The target is a glutaredoxin-dependent peroxiredoxin.

Target sequence: MAPIGVEEIIPDGTLSYFDKDGKLQNVSIYALAEKKKVVLFGVPGAFTPTCSLKHVPGYIEKAPELKAKGVDKILCLTVNDPFVVREWAKTYPEDSAVMFLADGSATYTKSLGLELDLTERGMGIRSKRFALLLDDLVVKAANIEEGGDFKVSSADDILAVLP

Starting nanobody, numbered sequentially along the chain: QVQLQESGGGLVQAGGSLRLSCAASGRSFSDFLFGWFRQAPGKEREFVAAVLWSRGHAYYADSVKGRFTISRDNAKNTVFLQMNSLKPEDTAVYYCAGDIPRRSLTKAEGYDYWGKGTQVTVSS

In silico complex, binder last:
């Protein structure tokens, strides 16, 4: 499937996370993002160096600027099970502005056309690195990396396209 | 084999109202986006409104915001366009269109399924 593009409506899908009470929750992307301005960014894997040390920290640091420009939610997607994602999220400040979402079967990632085959690295099917800016489910920016790069999908890159 | 059939077009005076219907058949539409487009003589088809079937969520072109309302009736597999405060420049053939998401919301080439159109004429 071709990668998601600008002016498309994202498909719905179910992602998972553990809430504050430690209960596993399933959440609809439409429920999270309808009627809202949302950044949905994706990383190839929890605990991997660029994701953990650059991509996520960049969105945490820039969250106040993003919110000042009208972004209601900042969502991080990764192809990992929710148990892994929970432990990874704990490595960041407890009240960070990023909501970490698990797509453990890659079903939603594939529906976006953003799957990345890292079988040769022993990681299986993962997501590409990307950032989408959504306005009421409509894609306003689709910053998708080539290979393992981190060149176009940062928080600063999203800030550059916000009015 | 998705089939879309519009109805409800006609002649109306400026300031009046019309309600268009689009009956859909041929599959479950729970994952569908439905749109209304219009085409005046000599012009390209232009986006009017769209609705996501699953949640009833609606999108509008700026030129019709506040005057037109798109909706759907799950039980009847029907999409509606309520057009109020009609103006002569709303005169066009109105088309119902549909597709699953992942195509452009406002571009006609983003929709694979089309009705045959219904004429709306707004007289001064």
């Amino acid at each position: 499937m071709a990668p998601i593009g600008v002016e498309e409506i994202i498909p719905d899908g179910t992602l998972s996370y553990f809430d504050k009470d430690g209960k596993l929750q399933n959440v609809s992307i439409y429920a999270l993002a309808e009627k809202k301005k949302v950044v949905l960014f994706g990383v190839p894997g929890a605990f991997t160096p660029t994701c953990s040390l650059k991509h996520v920290p960049g969105y945490i640091e820039k969250a106040p600027e993003l919110k000042a420009k009208g972004v209601d939610k900042i969502l991080c997607l990764t192809v990992n099970d929710p148990f892994v994602v929970r432990e990874w999220a704990k490595t960041y400040p407890e009240d960070s502005a990023v909501m970490f979402l698990a797509d453990g079967s890659a079903t939603y990632t594939k529906s976006l056309g953003l799957e990345l085959d890292l079988t040769e690295r022993g990681m299986g099917i993962r997501s590409k690195r990307f950032a989408l800016l959504l306005d009421d489910l409509v894609v306003k920016a689709a910053n998708i990396e080539e290979g393992g790069d981190f060149k176009v999908s940062s928080a600063d890159d999203i800030l550059a396209v916000l009015p | 084999q998705v089939q879309l059939q519009e109805s409800g077009g006609g002649l109306v005076q400026a300031g009046g109202s019309l309600r268009l219907s689009c009956a859909a058949s041929g599959r479950s539409f729970s994952d569908f986006l439905f749109g209304w487009f219009r085409q005046a003589p000599g012009k390209e088809r232009e986006f009017v409104a769209a609705v996501l079937w699953s949640r009833g969520h609606a999108y509008y072109a700026d030129s019709v915001k506040g005057r037109f309302t798109i909706s759907r009736d799950n039980a009847k597999n029907t999409v509606f366009l309520q057009m109020n405060s009609l103006k002569p420049e709303d005169t066009a053939v109105y088309y119902c269109a549909g597709d699953i998401p992942r195509r452009s919301l406002t571009k006609a080439e983003g929709y694979d399924y089309w009705g045959k159109g219904t004429q709306v004429t707004v007289s001064s």

Every structure and every effect on binding described here is a computational prediction, not a measurement.

The first design edits the starting nanobody, the initial template: R to A at position 55, R to Y at position 102 and S to E at position 104. Predicted affinity decreases sharply, and no reliable binding mode emerges. In the template, R55 in CDR2 forms a salt bridge with target E34. R102 in CDR3 forms another with target E8 and hydrogen bonds to the backbone of target A2, P3 and S111. The edits remove both positive charges and add a negative one near target E7 and E8. Any of these could hurt, and none is kept.

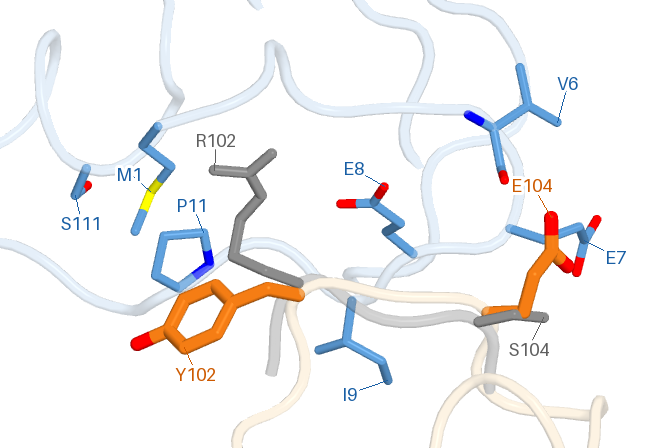
R to Y at position 102 and S to E at position 104, overlaid on the template's pose near target E7, E8 and I9, with old side chains gray, new ones orange and target residues blue. Throughout, dashed lines are the polar contacts of just the one model drawn; some don't hold up in repeat predictions, and the text doesn't count them.

With S to T at position 104 alone, the modelled interface improves. This CDR3 serine only grazes target E7 and E8, whereas threonine rests against E7. Its extra methyl group probably adds contact while preserving a small, polar side chain. This design becomes the template.

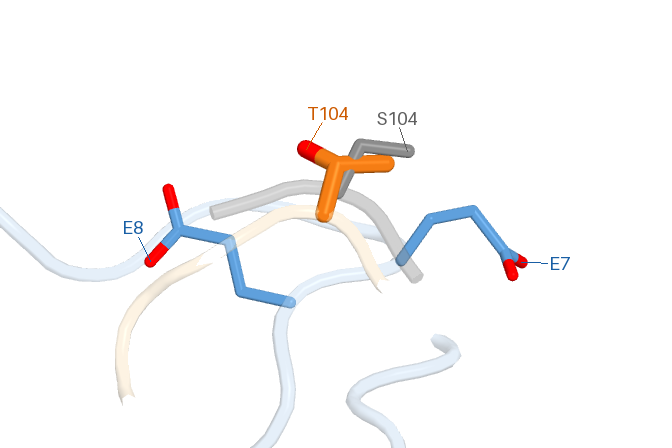
S to T at position 104, beside target E7 and E8.

Combining L to E at position 33, H to K at position 57 and P to A at position 101 is predicted to be strongly deleterious. The complex can no longer be modelled with confidence. Binder H57 had lain against target K35 and hydrogen bonded to D136, so a lysine there might be repelled by K35. The CDR1 edit puts a charge near the hydrophobic target I9, and alanine loosens the CDR3 backbone. Their effects cannot be separated, and the template stays.

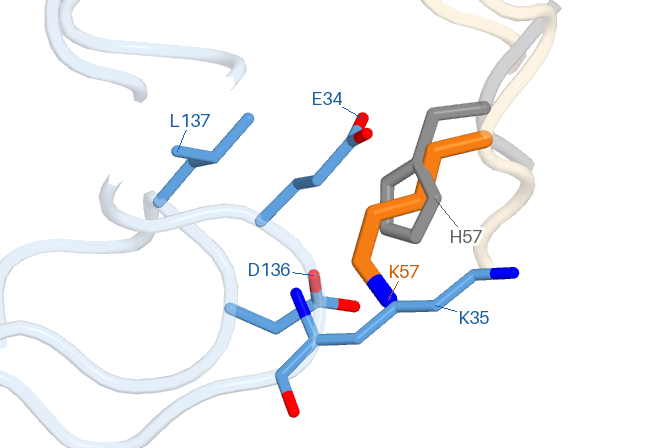
H to K at position 57, overlaid on the template's pose near target E34, K35 and D136.

Next come L to A at position 33, R to K at position 102 and L to I at position 105. Together they are predicted to weaken binding greatly, leaving the nanobody's placement uncertain. Lysine keeps the charge of binder R102 but lacks the branched guanidinium group that can donate hydrogen bonds in several directions. Binder L105 touches target I9 and makes a backbone hydrogen bond with E7, which a β-branched isoleucine might disturb. Alanine also shortens a side chain near target I9. All three edits are dropped.

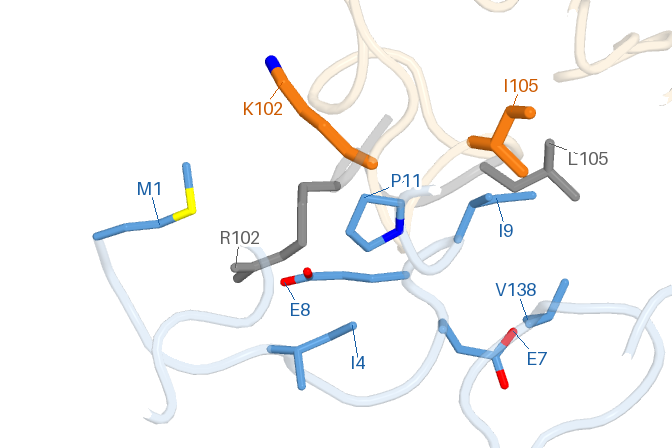
R to K at position 102 and L to I at position 105, overlaid on the template's pose near target E7, E8 and I9.

P to G at position 101 is computed to be unfavorable. The proline only brushes target I9, I10, P11 and Y30, and glycine makes no lasting contact. A few contacts appear elsewhere, but a backbone hydrogen bond between binder R102 and target I9 is lost. The rigid proline probably helps hold CDR3 in shape, and it remains in the template.

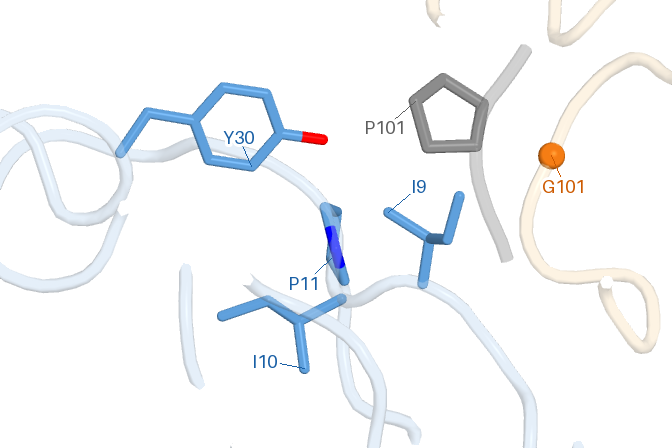
P to G at position 101, near target I9, P11 and Y30.

Three CDR3 edits follow: I to V at position 100, R to W at position 103 and T to S at position 106. Predicted affinity increases. Binder W103 keeps the arginine's backbone hydrogen bond with target I9 and also lays its ring against that side chain. Binder S106 gains a hydrogen bond to target E7, while position 100 stays clear of the target. Covering an exposed isoleucine is a plausible gain, though this design alone cannot assign credit. All three edits enter the template.

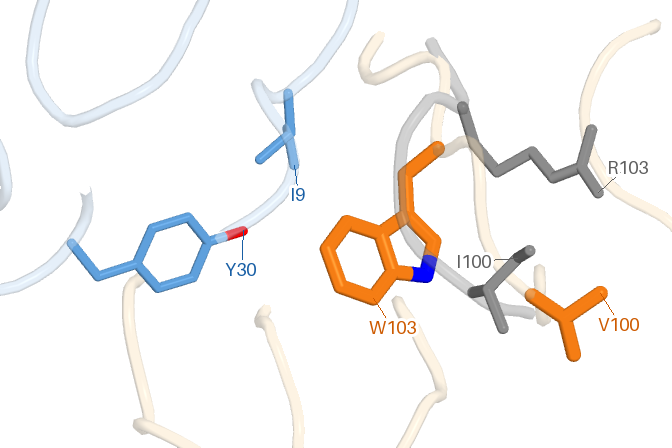
R to W at position 103 and I to V at position 100, with target I9 and Y30.

On its own, R to L at position 102 makes the modelled interface deteriorate severely, with no dependable docking. Leucine might mimic the arginine's contact with target M1 and I4, but it offers neither the salt bridge to E8 nor side-chain hydrogen bonds to the target backbone. This site appears to need more than hydrophobic bulk, so R102 stays.

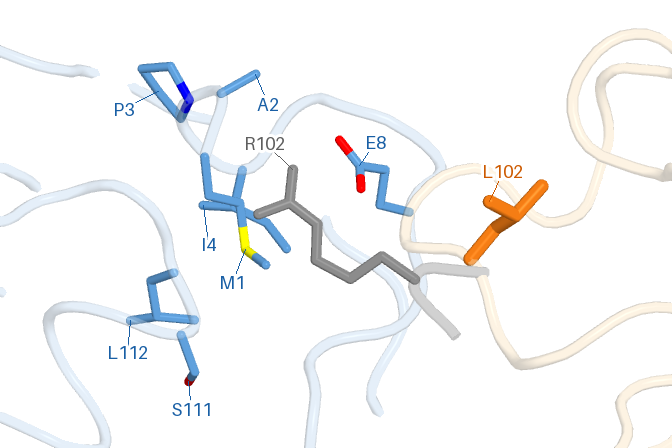
R to L at position 102, overlaid on the template's pose among target M1, I4, E8 and S111.

The set of Y to W at position 59, T to S at position 104 and L to V at position 105 is computed to be highly unfavorable. No trustworthy complex results. Binder Y59 in CDR2 had contacted target I9, D136 and V138 and hydrogen bonded to the D136 backbone. Tryptophan is larger and has no hydroxyl, and valine may fall short of the leucine's reach to target I9 and V138. Serine undoes an earlier gain. The template is unchanged.

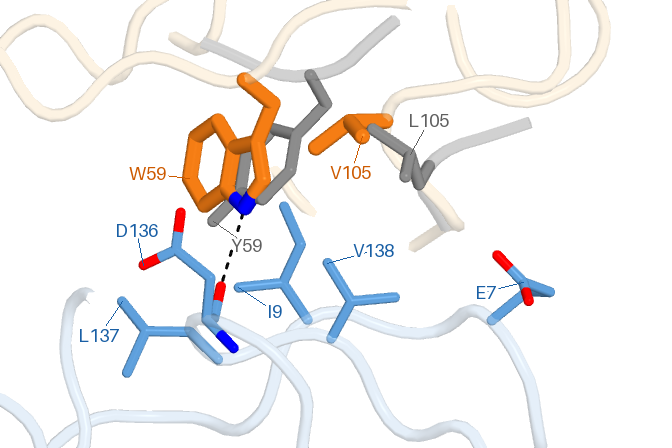
Y to W at position 59 and L to V at position 105, near target I9, D136 and V138.

L to I at position 52, in CDR2, is predicted to strengthen binding. Isoleucine actually touches target I9 less than leucine does. Nearby, binder H57 gains contact with target K35 and D136 while losing a hydrogen bond to E34 and contact with L137. The loop may settle differently, but the contacts give no clear explanation. The edit is carried forward.

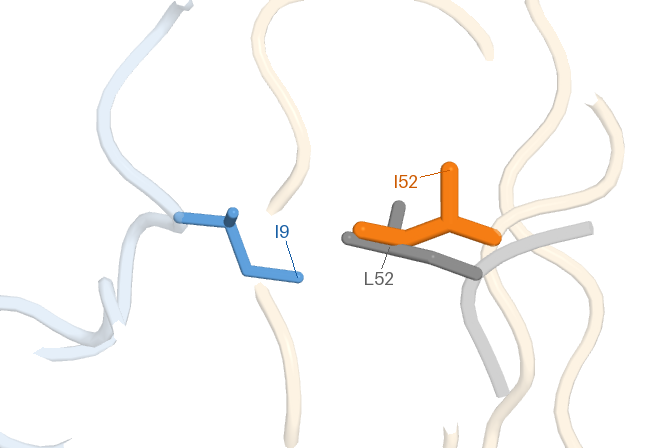
L to I at position 52, beside target I9.

With R to N at position 55, R to I at position 102 and T to V at position 104, predicted affinity falls steeply. The binding mode is unresolved. The binder gives up its salt bridges to target E34 and E8, along with a hydroxyl beside E7. Given the leucine result, losing R102 could be enough to explain this. The edits are discarded.

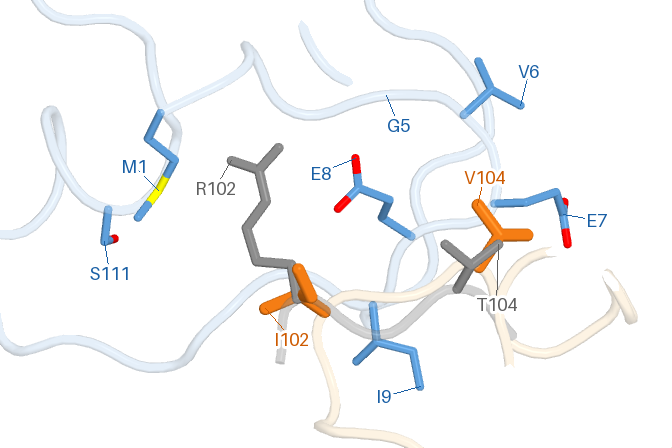
R to I at position 102 and T to V at position 104, overlaid on the template's pose near target E7, E8 and I9.

Another design carries L to I at position 33, R to N at position 55 and L to Y at position 105. It is predicted to be very deleterious and yields no credible pose. Both binder leucines had contacted target I9, and L105 also reached V138. Tyrosine may be too large for that space, while asparagine cannot form the salt bridge with target E34. No single cause is isolated, and the template stands.

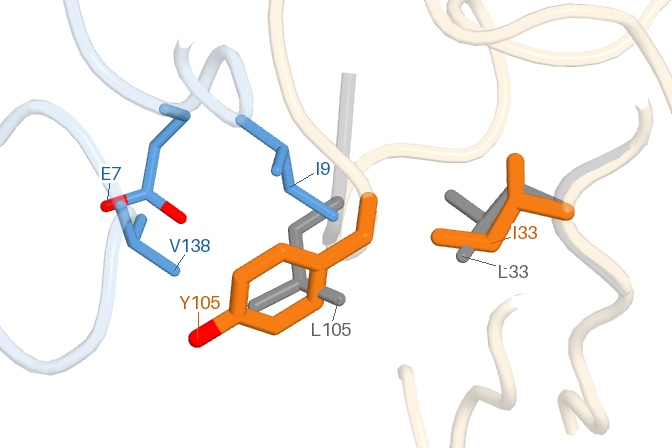
L to Y at position 105 and L to I at position 33, overlaid on the template's pose near target E7, I9 and V138.

When P to G at position 101, W to F at position 103 and K to R at position 107 are combined, the modelled interface deteriorates markedly. Binder F103 preserves the tryptophan's contacts with target I9, but R107 loses the lysine's contact with target E7. Hydrogen bonds from binder S106 to target E7 and from binder R102 to the target L112 backbone also disappear. Glycine was already unfavorable alone and may contribute again. Nothing is retained.

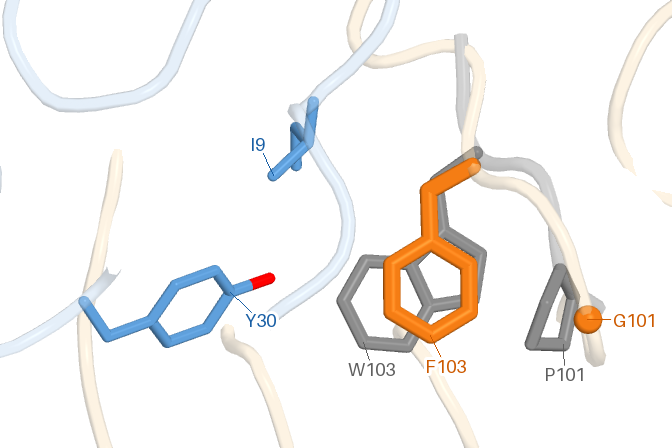
W to F at position 103 and P to G at position 101, with target I9 and Y30.

H to D at position 57 is predicted to weaken binding. The histidine lies against target E34, K35 and D136 and hydrogen bonds to D136. Aspartate loses these contacts and brings a negative charge close to E34, so repulsion is a likely factor. The template keeps H57.

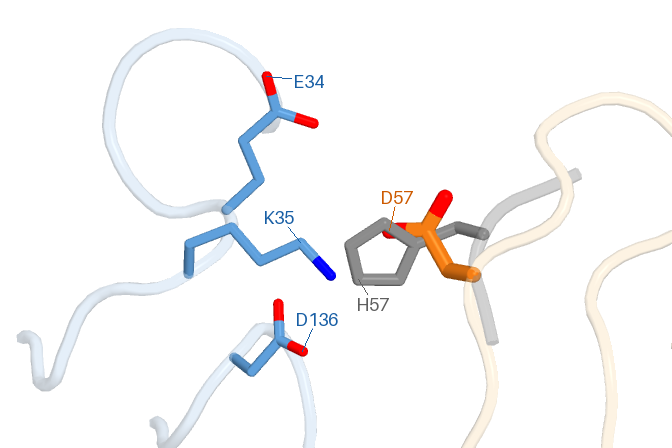
H to D at position 57, near target E34, K35 and D136.

For R to F at position 102, predicted affinity decreases greatly, and the nanobody finds no convincing position. Phenylalanine is flat, like a guanidinium group, but cannot pair with target E8 or donate side-chain hydrogen bonds to the backbone of target A2, P3, S111 and L112. As with leucine, the missing polar chemistry seems decisive, and arginine is kept.

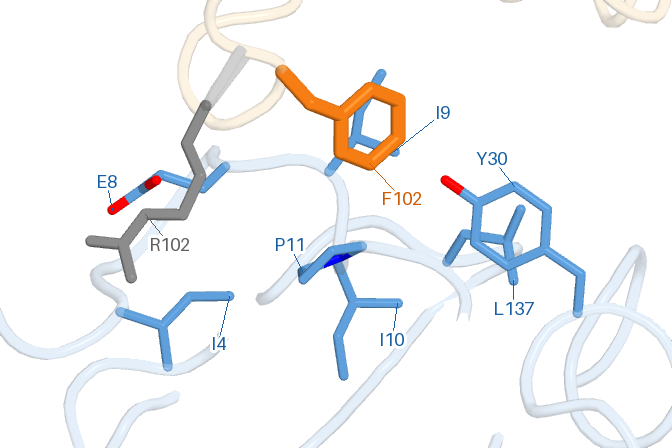
R to F at position 102, overlaid on the template's pose near target I4, E8 and I9.

Making S to D at position 28, S to N at position 30 and V to P at position 100 is predicted to be neutral. None of these CDR1 and CDR3 positions holds a contact with the target before or after, which probably explains the tolerance. The edits are not adopted.

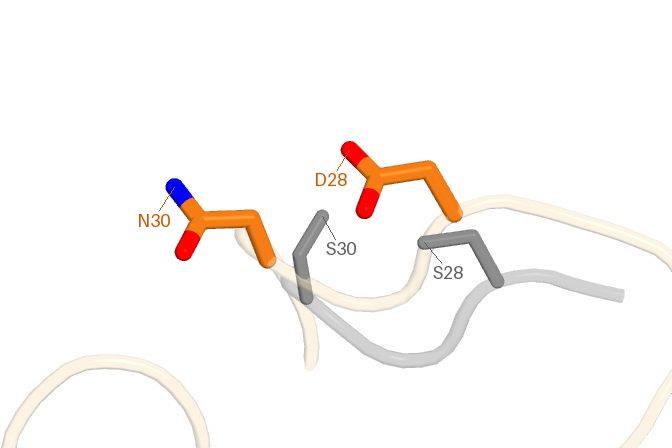
S to D at position 28 and S to N at position 30, with no target residue close enough to show.

Reverting W to R at position 103 is computed to be strongly unfavorable. The backbone hydrogen bond with target I9 survives, but the side-chain contact is lost, as is the hydrogen bond from binder S106 to target E7. This single edit supports the idea that tryptophan contributed to the earlier gain by covering I9. W103 stays.

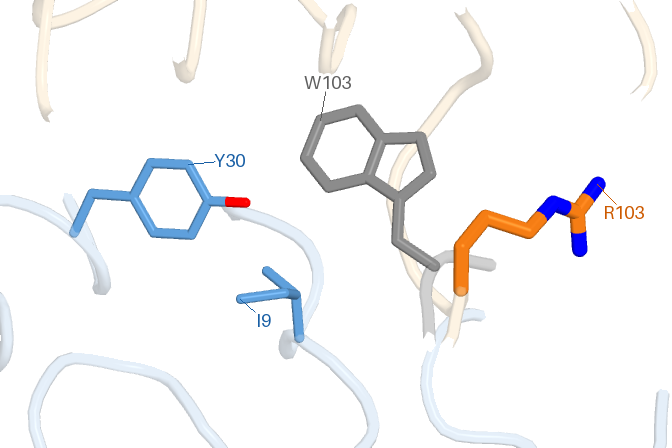
W to R at position 103, with target I9 and Y30.

The combination of S to T at position 28, R to I at position 55 and D to Q at position 99 is predicted to be beneficial. Binder I55 still rests against target Y30 but gives up the salt bridge to E34, which is therefore dispensable in this setting. A compact hydrophobic side chain may suit the tyrosine ring. Positions 28 and 99 make no persistent target contact, although indirect effects cannot be excluded. All three edits are kept.

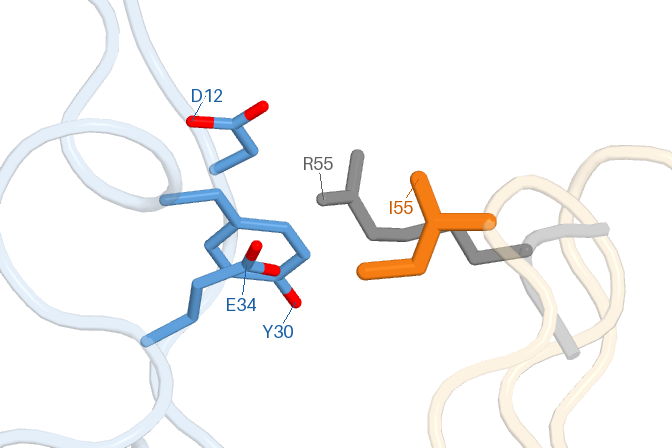
R to I at position 55, near target D12, Y30 and E34.

This design is the best overall, with a confidently modelled interface and a predicted affinity far above that of the starting nanobody. It carries T28, I52, I55, Q99, V100, W103, T104 and S106.

Final sequence: QVQLQESGGGLVQAGGSLRLSCAASGRTFSDFLFGWFRQAPGKEREFVAAVIWSIGHAYYADSVKGRFTISRDNAKNTVFLQMNSLKPEDTAVYYCAGQVPRWTLSKAEGYDYWGKGTQVTVSS

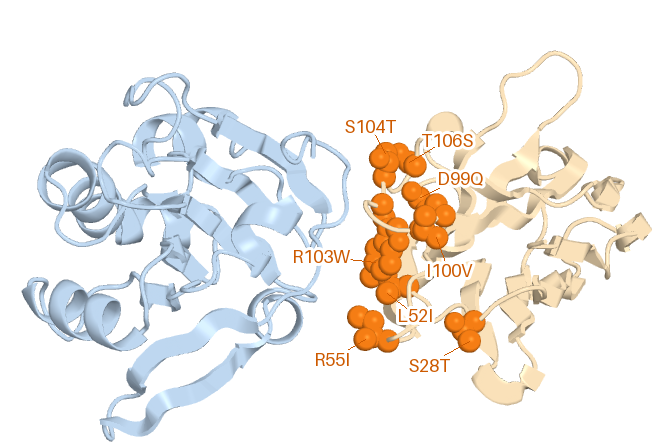
The final complex, with the target pale blue, the binder pale orange and side chains that differ from the start as orange spheres.

The predictions favor a binder whose CDR3 lies along the target's N-terminal loop. Arginine at binder position 102 pairs with target E8 and hydrogen bonds to the target backbone, and every design that replaces it fares far worse. Target I9 is best surrounded by hydrophobic side chains, here binder L33, Y59, W103 and L105, while positions 103 and 105 also make backbone hydrogen bonds with target I9 and E7. Proline suits binder position 101, and threonine suits position 104, beside target E7. In CDR2, the favored arrangement has I52, I55 against target Y30, and H57 and Y59 hydrogen bonding to target D136. The predictions argue against nonpolar replacements at binder position 102, arginine at 103, glycine at 101 and a negative charge at 57. Binder positions 33, 59 and 105 change only in unfavorable combinations, so their individual tolerance remains unknown.